# Side-chain changes in a minibinder for an NTF2 family protein

Target, a nuclear transport factor 2 (NTF2) family protein from Actinomycetota: MTEEHPNAALVRRLFAAFGRDPKVIAAALSRDVVWRVPGNTAMSGEYRGPLDVVAFLRRTGTETEGTYRSSLHTVLADDDWAVAIYRAMGTRNGIDLDVDQALVMRISDGRITEVTAVPLDSSFDAFWA

Starting binder, 83 residues: GRVKLTEDELYDLYDAFLEAYEELMEVTPPADREELSREFDRYFDELERIFEALKRGEEVSEAAIERLRRRLRELQREARRAR

Structure prediction before any mutation:
Amino acid sequence: MTEEHPNAALVRRLFAAFGRDPKVIAAALSRDVVWRVPGNTAMSGEYRGPLDVVAFLRRTGTETEGTYRSSLHTVLADDDWAVAIYRAMGTRNGIDLDVDQALVMRISDGRITEVTAVPLDSSFDAFWA
Amino acid sequence: GRVKLTEDELYDLYDAFLEAYEELMEVTPPADREELSREFDRYFDELERIFEALKRGEEVSEAAIERLRRRLRELQREARRAR
């Protein structure tokens, strides 16, 4: 029986911690992590370091009055990379979001060093405008 | 009093709390783990608030930092005894 790659398990723990347990989020990230949200939205930019990322993630909650949710579909990982595909849902400024999205992650020594948010639907930017 | 704390010093403190948490969770009976987690959540919440203050260029309470450091030393001793 083949066990799941440790890096996929790490990413599943990360997703289970979103909105629940910031210390688990911070523990999954290297001190020099960079989390990139491309585009030109209110949330777009680079967030550097575990606590900057935690603050960014808390802002997704406050900006959506606690409705933002990420439901993991699948994780693919090897020694250096992981890709998570997930459903992003929430309500902000009267606009509803319900789309698939991806995170592309680089991993070294059991910690995530880079994250790039990859919208899979054009409505993501309108929601975060 | 108030003190200037660098981001590296804050991360060193955060990481030390995280290490203590992980060590204590390994030796804590499952029935008691939720209470331990809630205690540590209070410390991490405070450290996160301190981080936000540092980002704004603000000084932080010297007494608050000393309370955190004192509690960390107690927790580290507890973790060592349980090994």

The site on the target centres on two helical stretches, Pro22 to Ala27 and Pro50 to Arg58. Its nonpolar residues, including Ala26, Leu51 and Val54, are bordered by the charged Asp21, Lys23, Arg31, Asp52 and Arg58. The binder meets them with its helices 1 and 2. All structures and binding effects here are computed, not measured. Each variant is compared with the parent sequence, meaning the best design so far.

## Helix 1 and the target's Arg31 and Leu51

The first variant, Y11F with Y14F, removes two hydroxyl groups. Binder Tyr11 lies against target Arg31, Pro50 and Leu51 and hydrogen-bonds to the Leu51 backbone, while Tyr14 touches Ala26 and Leu51. The modelled interaction gets much weaker, and no reliable bound arrangement emerges. Losing the backbone hydrogen bond is a plausible cause, though either change could contribute.

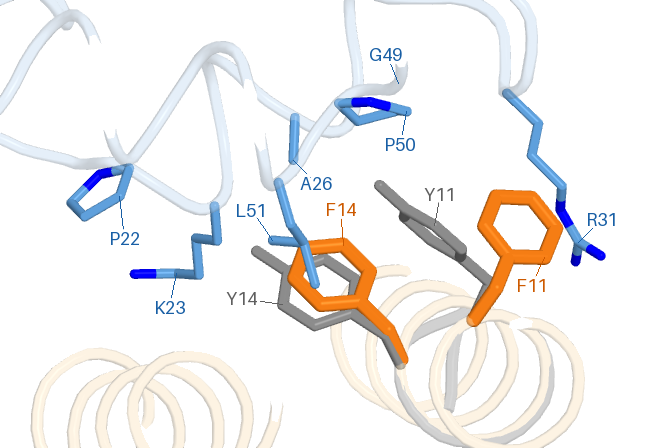
Y11F and Y14F overlaid on the starting pose near target Ala26, Arg31 and Leu51, with old side chains gray, new ones orange and target residues blue. In every panel, a dashed line is a polar contact in that particular model; a bond that most other predictions lack is treated as absent in the text.

D15Y replaces an aspartate that forms a salt bridge with target Arg31, and F51L shrinks a binder ring that rests on target Leu51 and Asp52. This pair also weakens the modelled interaction sharply, leaving the binder's placement uncertain. Giving up a charge pair and an aromatic surface together may be too costly.

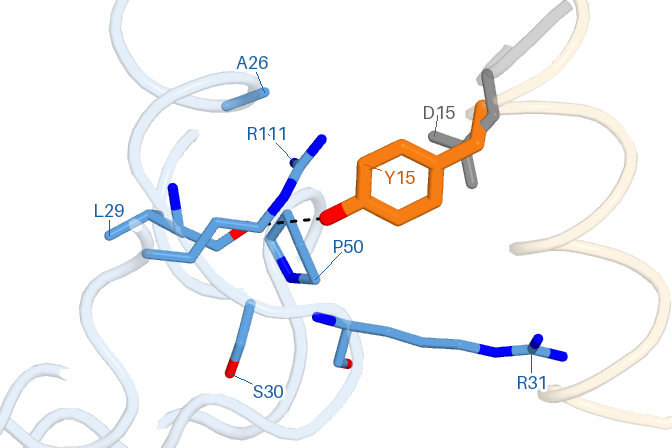
D15Y near target Ala26, Ser30 and Arg31.

## Helix 2 and the target's Lys23, Asp52 and Arg58

S37D alters a serine hydrogen-bonded to target Lys23, and E48M replaces a glutamate that touches Pro22 and pairs with Arg58. The modelled interaction gets stronger, and this variant becomes the parent sequence. Binder Asp37 forms a salt bridge with Lys23, despite the nearby negative charge of target Asp21, and Met48 lies across Leu51, Val54, Ala55 and Arg58. Helix 1 gains contacts too, including binder Leu10 with target Leu51. Either the new charge pair or the wider nonpolar coverage could explain the gain.

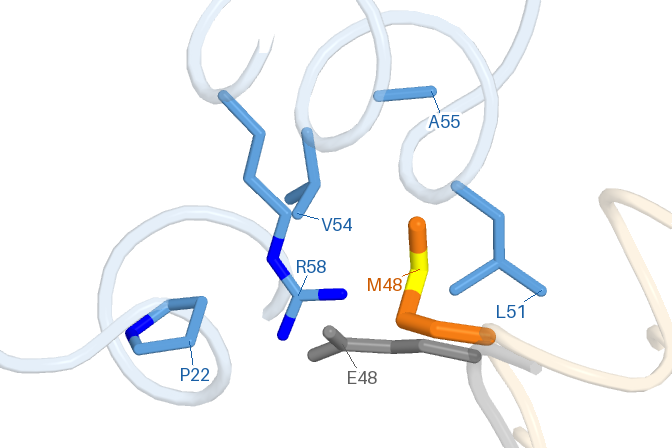
E48M among target Pro22, Leu51, Val54, Ala55 and Arg58.

The next variant combines Y14V, E22Y and F51Y. In the parent sequence, Tyr14 touches target Ala26 and Leu51 and hydrogen-bonds to the Ala26 backbone, Glu22 pairs with Arg111, and Phe51 meets Leu51 and Asp52. The result is a stronger modelled interaction, so all three changes are carried forward. Val14 only grazes Leu51, Tyr22 rests on Ala27, and Tyr51 keeps the previous ring's partners. Binder Leu18 now also reaches Lys23 and Ala26, while Met48 loses Arg58. The smaller Val14 may let helix 1 settle more snugly.

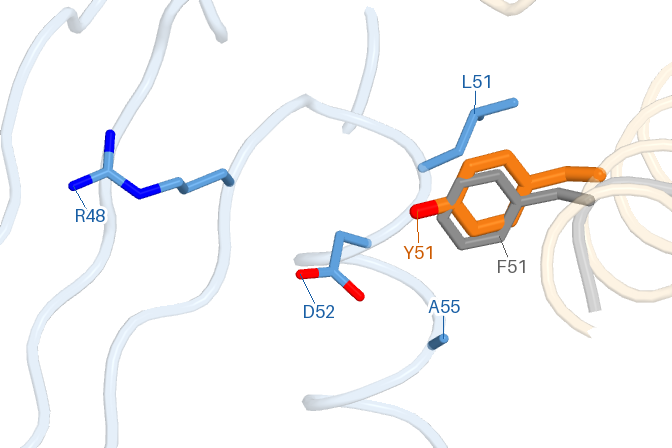
F51Y beside target Arg48, Leu51, Asp52 and Ala55.

Y22F and Y51W then modify the two new tyrosines, which contact target Ala27 and the Leu51/Asp52 pair, respectively. The modelled interaction is essentially unchanged, and the parent sequence stays. Phe22 adds target Val24 and Trp51 adds Ala55, but binder Leu10 loses Leu51. Neither hydroxyl appears essential.

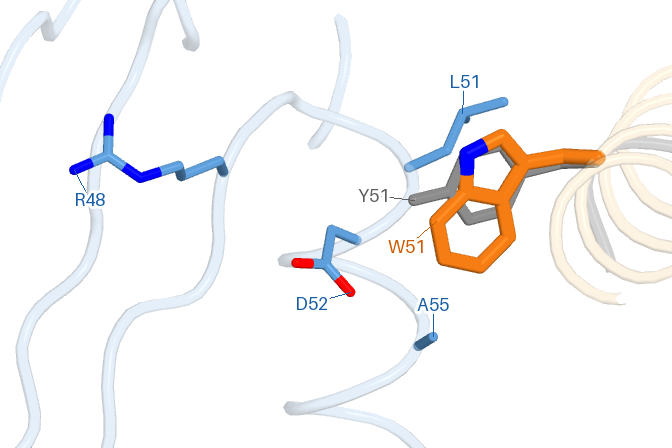
Y51W beside target Leu51, Asp52 and Ala55.

## The nonpolar patch from target Pro22 to Ala55

L18F, F44L and M48L exchange three hydrophobic side chains. Binder Leu18 touches target Lys23, Ala26 and Ala27; Phe44 spans Pro22, Lys23, Ala26, Leu51 and Val54; and Met48 covers Leu51, Val54 and Ala55. A much weaker modelled interaction follows. Phe18 loses Ala27, Leu44 keeps only Pro22 and Lys23, and Leu48 trades Ala55 for Arg58. The salt bridge from binder Asp8 to Arg31 also disappears. One likely problem is that leucine at 44 cannot span both target helices.

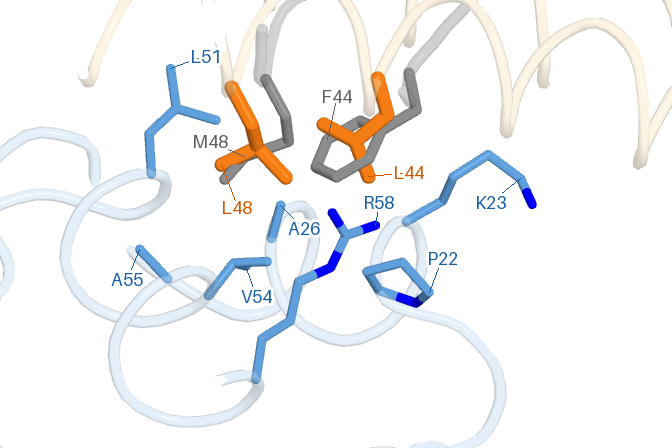
F44L and M48L facing target Pro22, Lys23, Leu51, Val54 and Arg58.

T6S changes a loop residue with no persistent target contact, while M48E restores the original glutamate where methionine covers target Leu51, Val54 and Ala55. The modelled interaction holds about level, and neither change is kept. Ser6 remains uninvolved, Glu48 pairs with Arg58, and binder Phe44 loses Val54. A salt bridge can apparently stand in for nonpolar contact here, so methionine may not have driven the earlier gain.

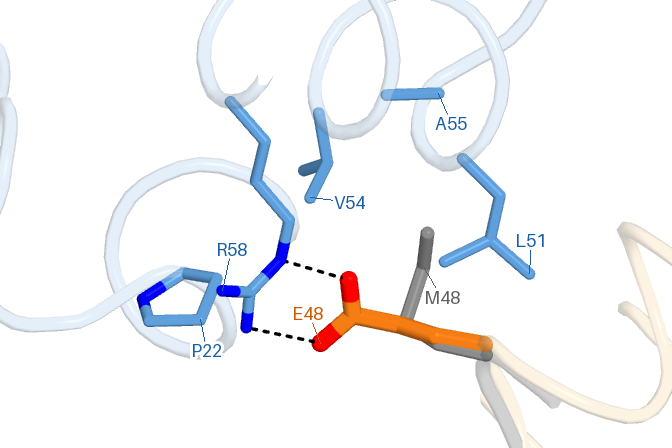
M48E near target Leu51, Val54, Ala55 and Arg58.

F40Y adds a hydroxyl to a ring lying against target Lys23, and F44I replaces the ring that spans both target helices. The modelled interaction gets weaker. Tyr40 retains Lys23, but Ile44 loses Ala26, Leu51 and Val54. As with leucine, the shorter reach at 44 is a reasonable suspect.

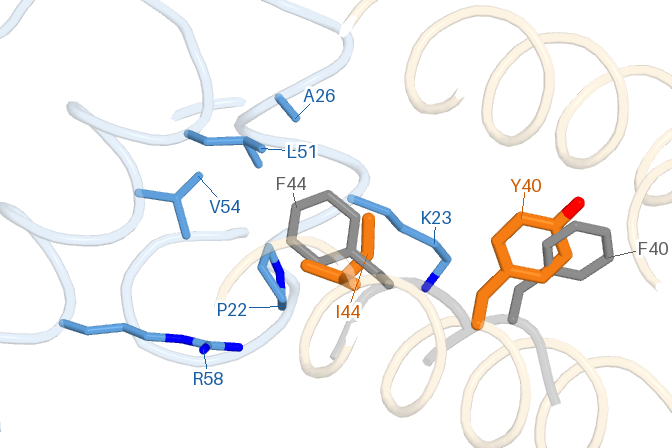
F44I and F40Y near target Pro22, Lys23, Ala26, Leu51 and Val54.

## Aromatic and charged residues around target Lys23, Arg31 and Leu51

D41S removes a charge that pairs with target Lys23 but sits near Asp21, and Y51F returns the ring on target Leu51 and Asp52 to phenylalanine. There is little change in the modelled interaction, so the parent sequence stands. Ser41 hydrogen-bonds to Lys23, and Phe51 keeps both partners. Relief from repulsion may offset the lost salt bridge. The result also suggests that F51Y contributed little earlier.

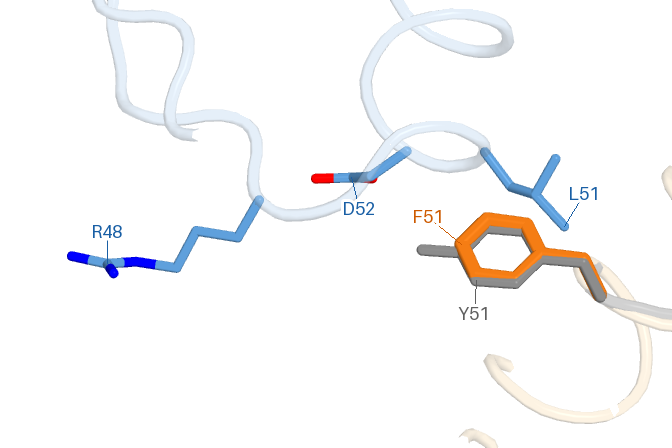
Y51F beside target Arg48, Leu51 and Asp52.

Y11S, D37N and F40R act on both binder helices. Tyr11 contacts target Arg31, Gly49, Pro50 and Leu51 and holds its backbone hydrogen bond; Asp37 pairs with Lys23, and Phe40 leans on that lysine. The modelled interaction weakens greatly, with no dependable binding geometry. Serine is probably too small to replace the tyrosine, and the other changes may make the surroundings of Lys23 too positive.

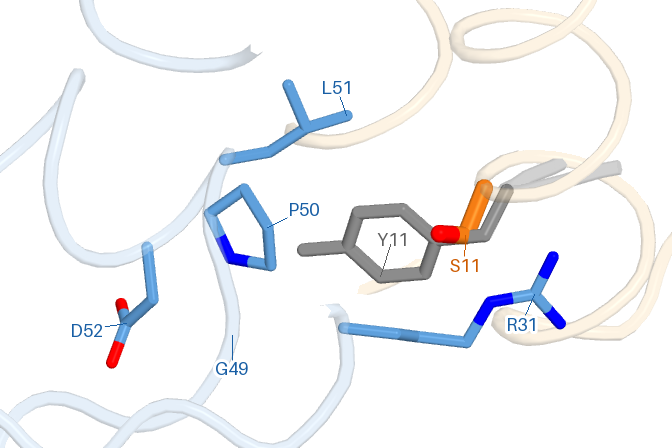
Y11S overlaid on the parent sequence's pose beside target Arg31, Gly49, Pro50 and Leu51.

D8H replaces a salt-bridge partner of target Arg31, F40H the ring against Lys23, and F44Y the ring reaching from Pro22 to Val54. Together they make the modelled interaction far weaker. His8 hydrogen-bonds to Arg31, binder Tyr11 gains a backbone hydrogen bond with that residue, and His40 still touches Lys23. Tyr44 loses only Val54. These modest shifts do not explain so large a decline, although a hydroxyl may be poorly accommodated in the nonpolar patch.

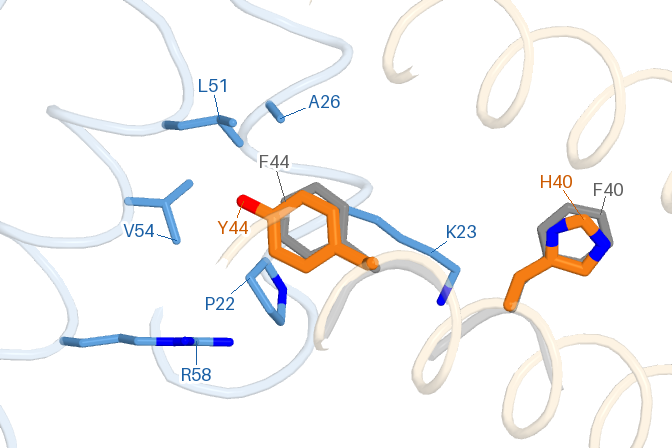
F44Y and F40H near target Pro22, Lys23, Leu51 and Val54.

D15E lengthens an acid paired with target Arg31, and Y51H puts a smaller ring where tyrosine meets target Leu51 and Asp52. The modelled interaction stays about the same, and the changes are set aside. Glu15 preserves the salt bridge, while His51 touches Leu51 and hydrogen-bonds to Asp52. Binder position 51 seems to accept varied aromatic rings.

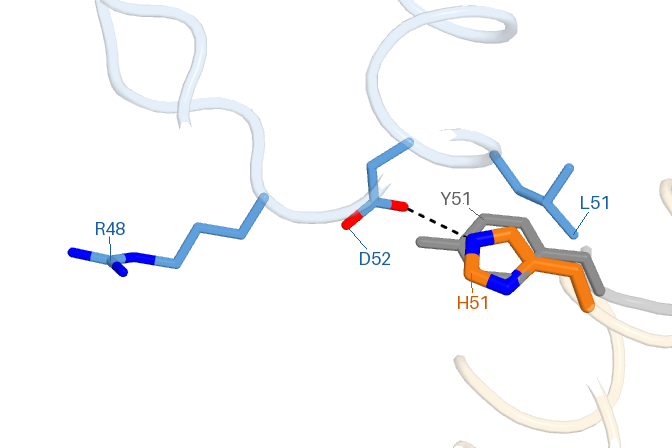
Y51H beside target Arg48, Leu51 and Asp52.

D41T and D45V remove acids paired with target Lys23 and Arg58, respectively, while F44W enlarges the ring across the nonpolar patch. This combination yields a weaker modelled interaction. Thr41 hydrogen-bonds to Lys23 and Trp44 keeps all of the phenylalanine's partners, but Val45 makes no lasting contact and Met48 loses Ala55. Binder Tyr51 gains a hydrogen bond to the Asp52 backbone. The lost salt bridges or crowding by tryptophan could be responsible.

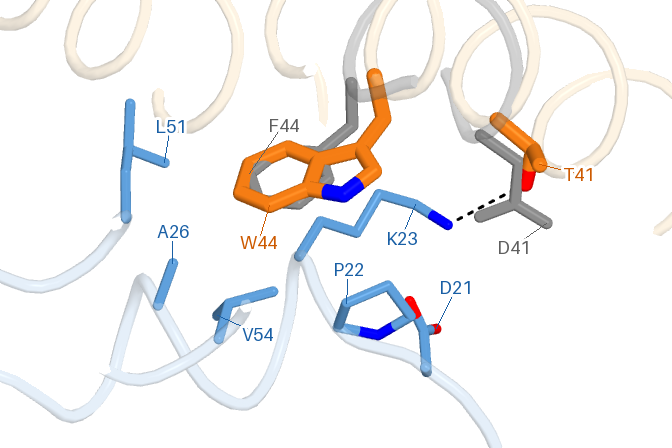
F44W and D41T near target Asp21, Lys23, Leu51 and Val54.

Y11H replaces the tyrosine bonded to the target Leu51 backbone, F44E the ring on the nonpolar patch, and D45Y the acid paired with Arg58. The modelled interaction becomes far weaker, and the complex cannot be predicted with confidence. A charge on the nonpolar patch is probably costly, and histidine may not reach the backbone, but these effects cannot be separated.

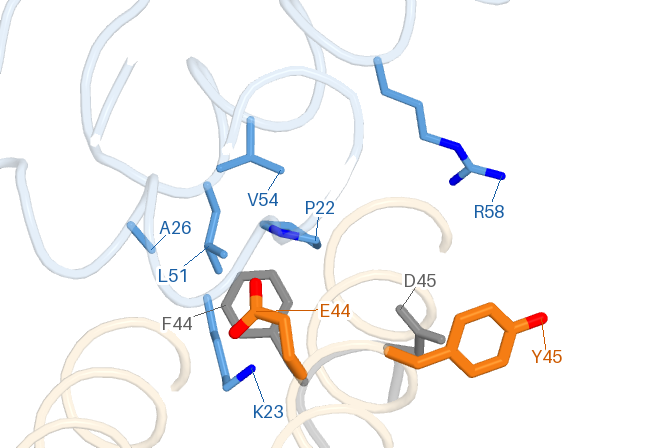
F44E and D45Y near target Pro22, Leu51, Val54 and Arg58.

## The Arg31 side of the interface

D15E, again at a salt bridge with target Arg31, is combined with V27I and I50L, at binder positions that make no regular target contact. No appreciable shift appears in the modelled interaction, and the parent sequence is retained. Glu15 keeps the bridge, and the other two remain outside the interface. Either acid seems adequate at 15.

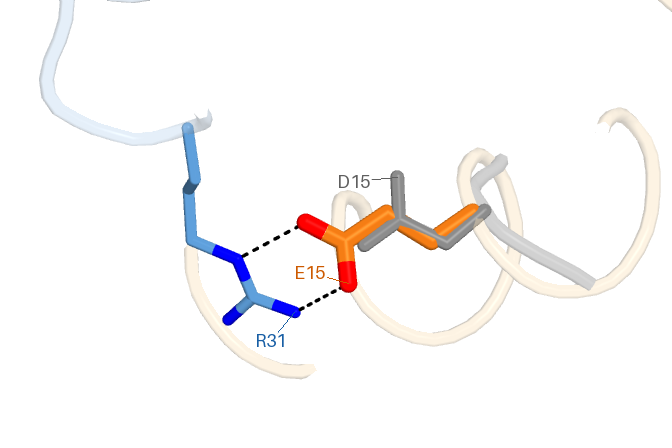
D15E beside target Arg31.

D12L removes another acid paired with target Arg31, and D41S again removes one paired with Lys23. The modelled interaction is roughly as strong as before, so neither is adopted. Leu12 makes no sustained contact, Ser41 hydrogen-bonds to Lys23, and binder Val14 settles against Leu51. Binder Asp15 also loses its bridge, suggesting that Arg31 does not need all three of its acidic partners.

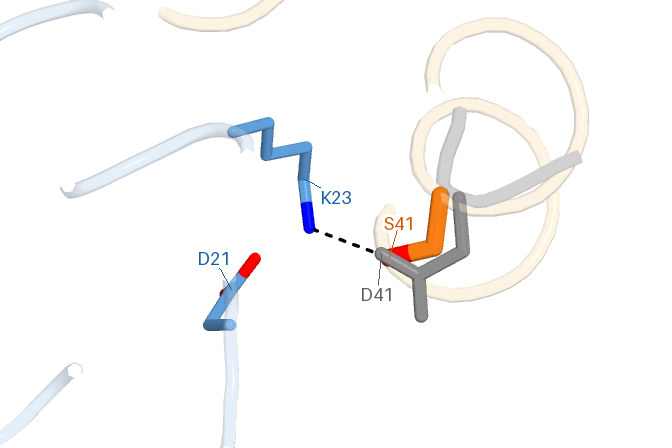
D41S near target Asp21 and Lys23.

Y11W enlarges the ring that lies along target Arg31 and Gly49 to Leu51, and F40Q replaces the ring against Lys23. Here the modelled interaction weakens. Gln40 still touches Lys23, while Trp11 gains Ala26 but loses Gly49 and the backbone hydrogen bond. Binder Asp15, Tyr21 and Tyr22 lose their contacts, though Val14 and Tyr51 add some. The bulkier ring may displace helix 1.

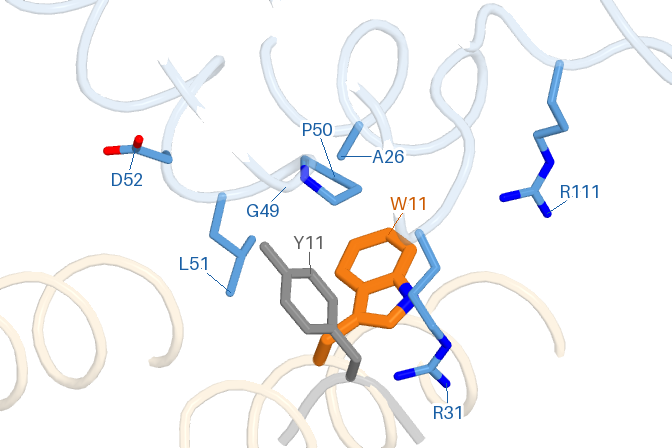
Y11W among target Ala26, Arg31, Gly49, Pro50 and Leu51.

## What the predictions favor at this site

The best design carries Y14V, E22Y, S37D, E48M and F51Y. Its modelled interaction is much stronger than that of the starting binder, and its interface is predicted with confidence.

Final sequence: GRVKLTEDELYDLVDAFLEAYYELMEVTPPADREELDREFDRYFDELMRIYEALKRGEEVSEAAIERLRRRLRELQREARRAR

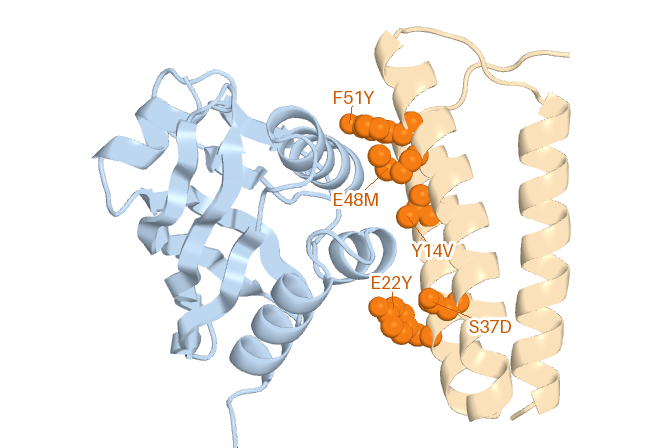
The final complex, with the target pale blue, the binder pale orange and side chains that differ from the start as orange spheres.

The predictions favor tyrosine at binder position 11, hydrogen-bonded to the target Leu51 backbone, and phenylalanine at 44, spanning both target helices. They also favor keeping Phe40 against target Lys23. Every variant altering one of these has a weaker modelled interaction, although none alters it alone. Binder Leu18 and an aromatic ring at 22 cover the target's Ala26/Ala27 surface, accompanied by the small Val14.

Around this centre, the predictions favor acids facing the target's basic residues: binder positions 8, 12 and 15 for Arg31, 37 for Lys23, and 45 for Arg58. Some slack exists, since 12 tolerates leucine, 15 glutamate and 41 serine. Position 48 accepts methionine or glutamate, and binder position 51 accepts phenylalanine, tyrosine, tryptophan or histidine. The changes to avoid, on these predictions, are losing the Tyr11 hydrogen bond, putting a shorter or more polar side chain at 44, and giving up an aromatic contact together with a salt bridge.